The target is a HesB-like domain-containing protein from Nitratidesulfovibrio. The site bound by this nanobody spans an acidic stretch of helix, several strands with hydrophobic side chains, and the neighboring loops.

Target sequence: MIILEHDARGILEEYFSENPQSPIRIYVSPRGSKGPHLVLGPDEPTERDHVMQVEGYTFCISQRLAQQVGAVRIRARNAGFEVVSERPLSARTSDAS

Starting nanobody: QVQLVESGGGVVQPGRSLRLSCAASGFTFSDYNMGWYRQAPGKQRELVAYIRSKSGIGRYADSVKGRFTISRDNSKNTMYLQMNSLKPEDTAVYYCARLNYFNIDDTYWGQGTQVTVSS

All structures and outcomes here are computed predictions, plausible but untested by experiment. Residues are numbered sequentially along each chain, without an antibody numbering scheme.

In the starting design, binder CDR2 faces the helix: Tyr50, Arg52 and Arg59 engage target Glu14, while Arg52 and Ser55 engage target Glu18. In CDR3, Tyr101 and Phe102 lie against target Tyr15 and Phe81, Ile104 meets target His37, and Asp105 reaches target Ser29. Framework Tyr37 and Leu47 rest against target Asn78. Each mutant is compared with its parent, the best design up to that point, and all mutations are in the binder.

## Mutant 1

R59K with D105I likely disfavors complex formation. In the parent, Arg59 forms a salt bridge with target Glu14 and Asp105 hydrogen-bonds to target Ser29. The mutant cannot be placed reliably, so any explanation is an inference: lysine keeps the charge with less reach, and isoleucine has no side-chain group for hydrogen bonding.

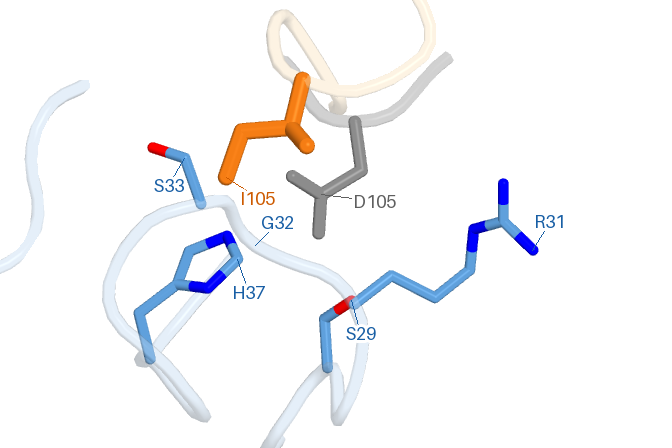
D105I near target Ser29, Ser33 and His37, with the old side chain in gray, the new one in orange and target residues in blue. In every panel, a dashed line is a polar contact in that particular model; some don't hold up in repeat predictions, and the text doesn't count them.

## Mutant 2

S55M with N103Q is likely a setback. The parent's Ser55 hydrogen-bonds to target Glu18 through both backbone and side chain, while Asn103 only grazes target Ser29 and Val39. Losing the serine hydroxyl is a plausible cost, but there is no dependable model of this complex and the two effects cannot be separated.

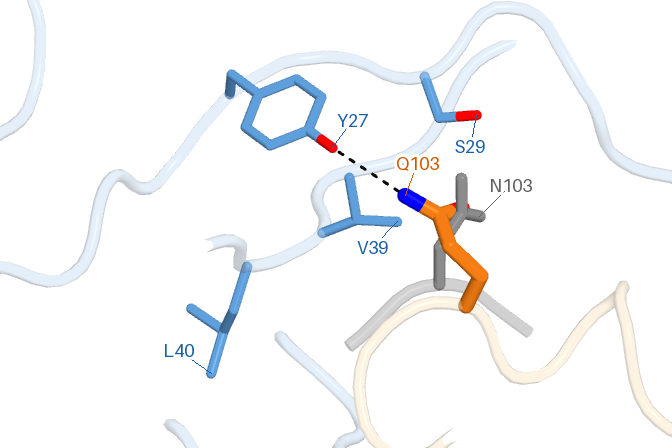
N103Q beside target Tyr27, Ser29, Val39 and Leu40.

## Mutant 3

Carrying Y50V and F102V, the binder is predicted to interact more weakly than the parent does. Tyr50 hydrogen-bonds to target Glu14 and touches Ala79, and Phe102 nestles among target Tyr15, Leu40, Gly41, Pro42 and Phe81. The mutant's placement is uncertain, but valine is probably too small to replace either ring.

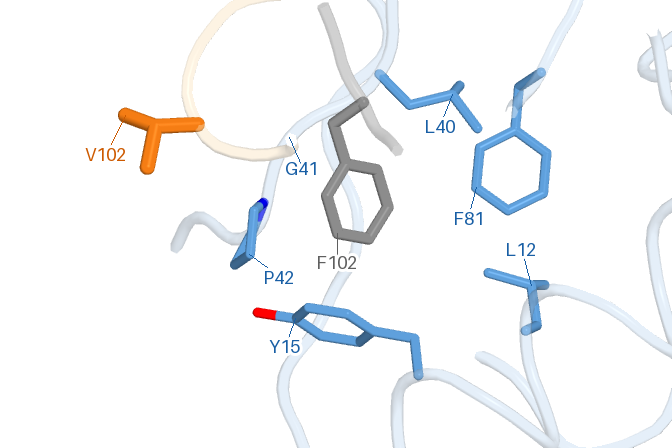
F102V among target Tyr15, Leu40, Pro42 and Phe81, with the mutant laid onto the parent's pose.

## Mutant 4

Where N103D and D105E are made, predicted affinity climbs. Asn103 hardly reached the target, whereas Asp103 hydrogen-bonds to target His37 and sits against both His37 and Val39. Glu105 exchanges the old bond to target Ser29 for one to the Ser33 backbone, and also leans on His37. Carboxylates seem to suit the hydrogen-bond donors here, though either mutation could supply the gain. This mutant becomes the parent.

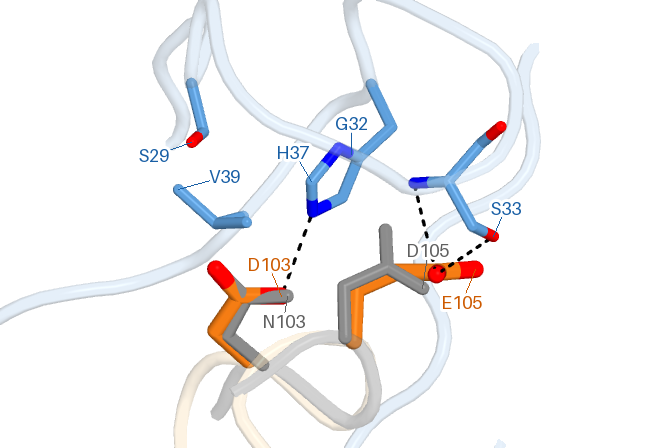
N103D and D105E near target Ser29, Ser33, His37 and Val39, with the old binder laid onto the new pose.

## Mutant 5

The R52S, R59K, F102D mutant is expected to bind far less strongly than the parent. Arg52 and Arg59 form salt bridges with target Glu18 and Glu14, respectively, and Phe102 fills the hydrophobic patch around target Leu40. No trustworthy arrangement emerges for the mutant. Removing a positive charge at the acidic helix while putting a carboxylate into that patch is probably costly at both places.

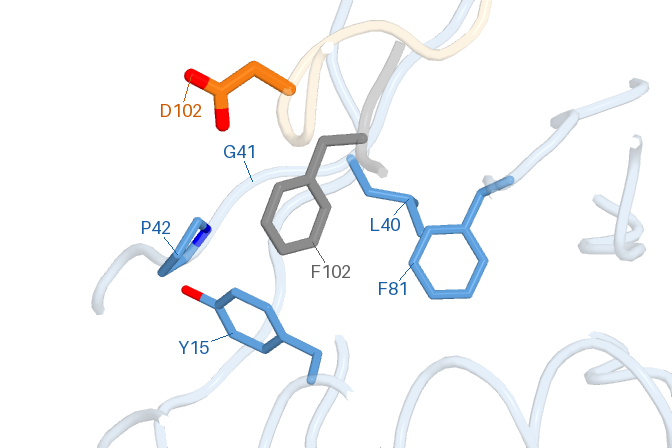
F102D among target Tyr15, Leu40 and Phe81, with the mutant laid onto the parent's pose.

## Mutant 6

The modelled grip of the N33L, I104P, E105D mutant neither tightens nor loosens. In the parent, Ile104 lies against target Arg77, Gly80 and Glu82, whereas proline merely brushes Phe81. Asp105 hydrogen-bonds to target His37 in place of Ser33, and Leu33 in CDR1 gains a faint contact with target Ala79. Gains and losses may cancel, and none of these mutations is kept.

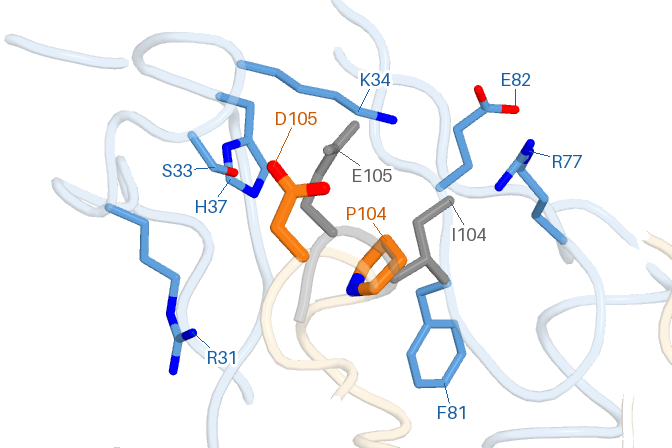
E105D and I104P with target Ser33, His37, Arg77 and Phe81.

## Mutant 7

Y101M with D103F likely disfavors complex formation. Tyr101 contacts target Ile11 and Tyr15, hydrogen-bonds to Glu14, and pairs its backbone with that of Phe81. Phenylalanine at 103 cannot reproduce the aspartate's hydrogen bond to target His37. Lost polar contacts may be responsible, although the mutant's own contacts are unresolved.

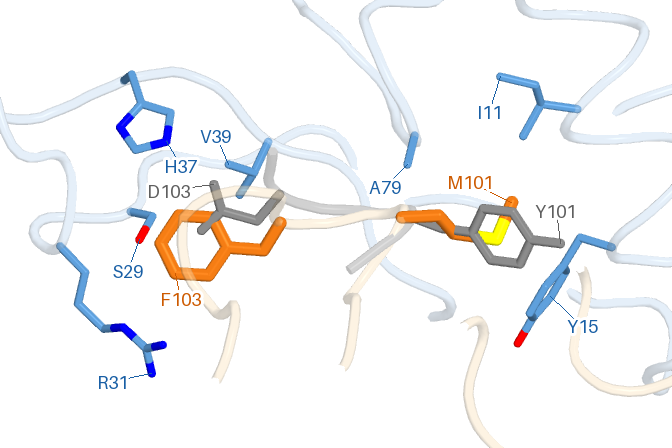
Y101M and D103F with target Ile11, Tyr15, His37 and Val39.

## Mutant 8

The combination of S55T, R59W and Y101H is likely a setback. All three parent residues engage the target helix, Ser55 at Glu18 and the other two at Glu14. Tryptophan cannot keep the Arg59 salt bridge, making it a reasonable suspect, but the prediction is too uncertain to show what the new side chains do.

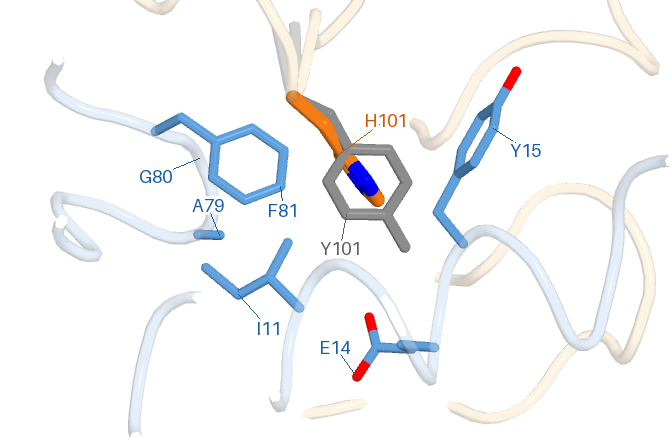
Y101H near target Ile11, Glu14, Tyr15 and Phe81.

## Mutant 9

Carrying R52Y, F102W and I104H, the binder forms a far weaker predicted interaction than the parent. Tyrosine gives up the Arg52 salt bridge to target Glu18, tryptophan may be too bulky for the Phe102 patch, and histidine brings a polar ring where Ile104 rested on target Arg77. These readings rely on the parent, since the mutant has no clear binding mode.

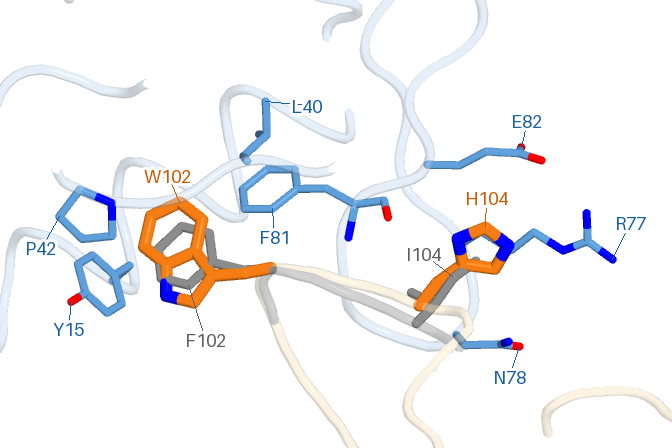
F102W and I104H with target Tyr15, Leu40, Arg77 and Phe81.

## Mutant 10

Where Y101F, F102P and I104Y are made, computed affinity falls steeply. The parent's Phe102 supplies both its ring and a backbone hydrogen bond to target Leu40. Proline lacks an aromatic ring and a backbone NH, so it could disrupt both contacts. Position 101 also loses its hydroxyl and 104 grows bulkier, but the resulting complex cannot be modelled with confidence.

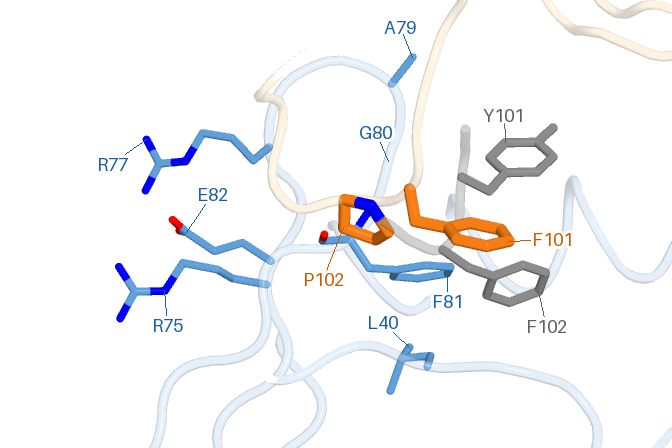
Y101F and F102P near target Leu40, Ala79 and Phe81, with the mutant laid onto the parent's pose.

## Mutant 11

The I57T, N100S, I104V mutant is predicted to bind more strongly than the parent. Position 57 in CDR2 makes no steady target contact before or after, and Ser100 gains only a light touch on target Gly80. Val104 keeps target Arg77 but loses Gly80 and Glu82, while binder Leu47 leaves target Asn78. The contacts do not explain the gain. All three mutations pass into the new parent.

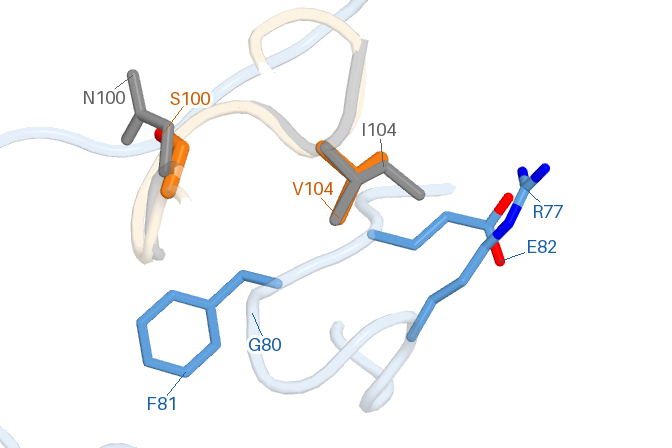
I104V and N100S beside target Arg77, Gly80, Phe81 and Glu82.

## Mutant 12

The predicted grip of the S100N, Y101E, V104I mutant tightens greatly. Glu101 keeps the backbone hydrogen bond with target Phe81 while shedding the tyrosine's packing against Ile11, Tyr15 and Phe81. The restored Ile104 spreads over target Arg77, Gly80, Phe81 and Glu82, and the restored Asn100 has no steady contact. Binder Ser55 and Arg59 gain packing against target Glu18 and Glu14, respectively.

Removing the ring at 101 may let both loops settle closer, although no mutant tests Y101E alone. This becomes the parent, with Thr57 retained.

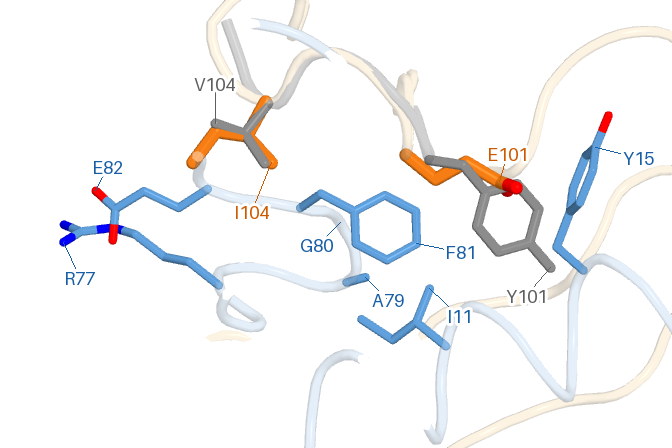
Y101E and V104I with target Ile11, Tyr15, Arg77, Phe81 and Glu82.

## Mutant 13

Together, Y50N, R59K and E105I likely disfavor complex formation by a wide margin. Asn50 loses the tyrosine's hydrogen bond and packing with target Glu14 and scarcely reaches Ala79. Lys59 preserves the salt bridge to target Glu14, and Ile105 still lies against target His37. The visible loss is at position 50, though the other mutations may contribute.

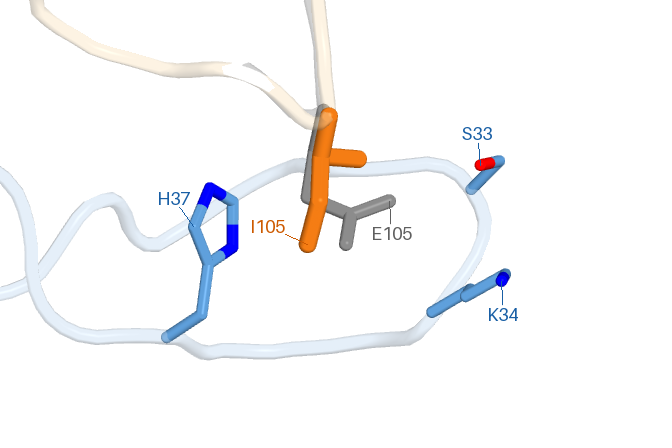
E105I beside target Ser33, Lys34 and His37.

## Mutant 14

The combination of R52N, D103L and I104L is likely a major setback. In this parent, Arg52 forms salt bridges with both target Glu14 and Glu18, which a short, neutral asparagine cannot do. Leu103 cannot supply the aspartate's hydrogen bond to target His37, and Leu104 changes the shape presented to target Phe81. How the mutant would dock remains unclear.

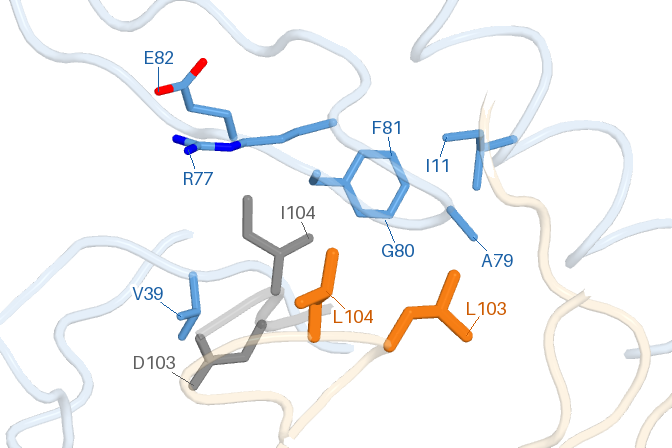
I104L and D103L with target Val39, Arg77, Phe81 and Glu82.

## Mutant 15

Carrying E101F, F102L and I104R, the binder is expected to interact far more weakly than the parent. With no reliable structure for the mutant, several causes are possible. A ring returns at 101, leucine may underfill the patch around target Tyr15 and Pro42, and Arg104 could be repelled by target Arg77, which the isoleucine contacted.

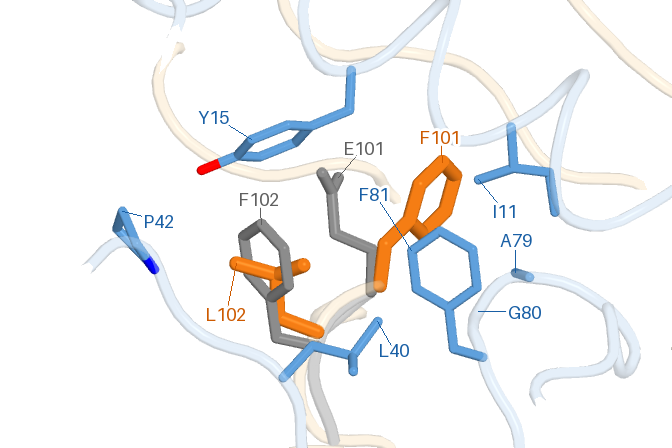
F102L and E101F among target Ile11, Tyr15, Leu40, Pro42 and Phe81.

## Mutant 16

Where R52A and E101Y are made, predicted affinity drops sharply. Alanine removes the salt bridges to target Glu14 and Glu18. Tyrosine at 101 allowed the backbone bond with target Phe81 in earlier parents, but those had weaker predicted binding. Both mutations may therefore hurt, and the model finds no convincing fit for the pair.

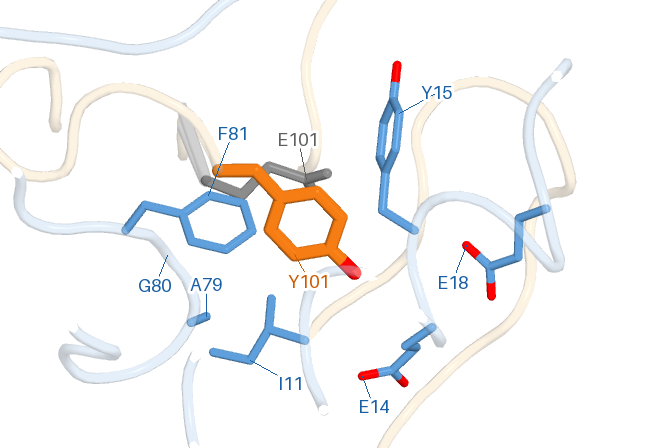
E101Y near target Ile11, Glu14, Tyr15 and Phe81.

## Mutant 17

The Y50I, K54L, L99I mutant is computed to bind much less strongly than the parent. Tyr50 hydrogen-bonds to target Glu14, Lys54 lies against target Glu18, and Leu99 only skims target Ala79. The new contacts are uncertain, but replacing a hydroxyl and a positive charge with hydrocarbon probably suits the acidic helix poorly.

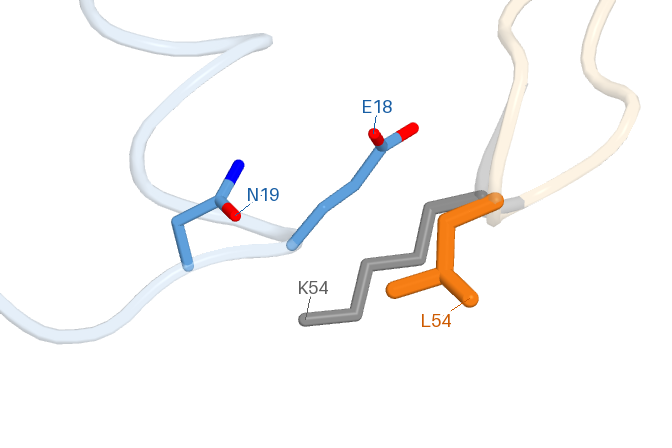
K54L beside target Glu18 and Asn19, with the mutant laid onto the parent's pose.

## What the target wants

The best design overall is mutant 12, which differs from the start by I57T, Y101E, N103D and D105E. Its predicted binding is far better than that of the start, and its interface is modelled with moderate confidence.

Final nanobody: QVQLVESGGGVVQPGRSLRLSCAASGFTFSDYNMGWYRQAPGKQRELVAYIRSKSGTGRYADSVKGRFTISRDNSKNTMYLQMNSLKPEDTAVYYCARLNEFDIEDTYWGQGTQVTVSS

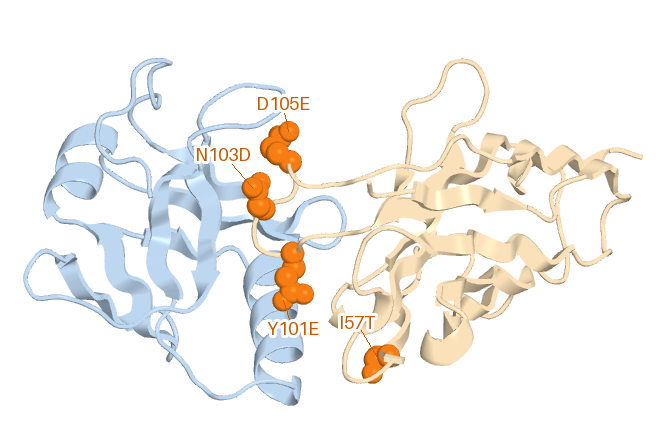
The whole final complex, with the target in pale blue, the binder in pale orange and side chains that differ from the start as orange spheres.

At target Glu14 and Glu18, the predictions favor positive charges and hydrogen-bond donors in binder CDR2: arginines at 52 and 59, tyrosine at 50, lysine at 54 and serine at 55. Framework Tyr37 adds a hydrogen bond to the backbone of target Asn78.

In CDR3, they favor backbone pairing of positions 101 and 102 with target Phe81 and Leu40, with phenylalanine at 102 filling the hydrophobic patch. Position 101 needs no ring, and carries glutamate in the best design. Acidic residues at 103 and 105 suit the surroundings of target His37. A compact nonpolar residue suits 104, with isoleucine making the broadest contact.

The predictions argue against stripping charge or donors from CDR2, replacing Phe102, making 103 or 105 hydrophobic, or putting aromatic or positive side chains at 104. Every mutant combines several mutations, so these preferences are inferred, with the most consistent support for keeping Tyr50, Arg52, Arg59 and Phe102.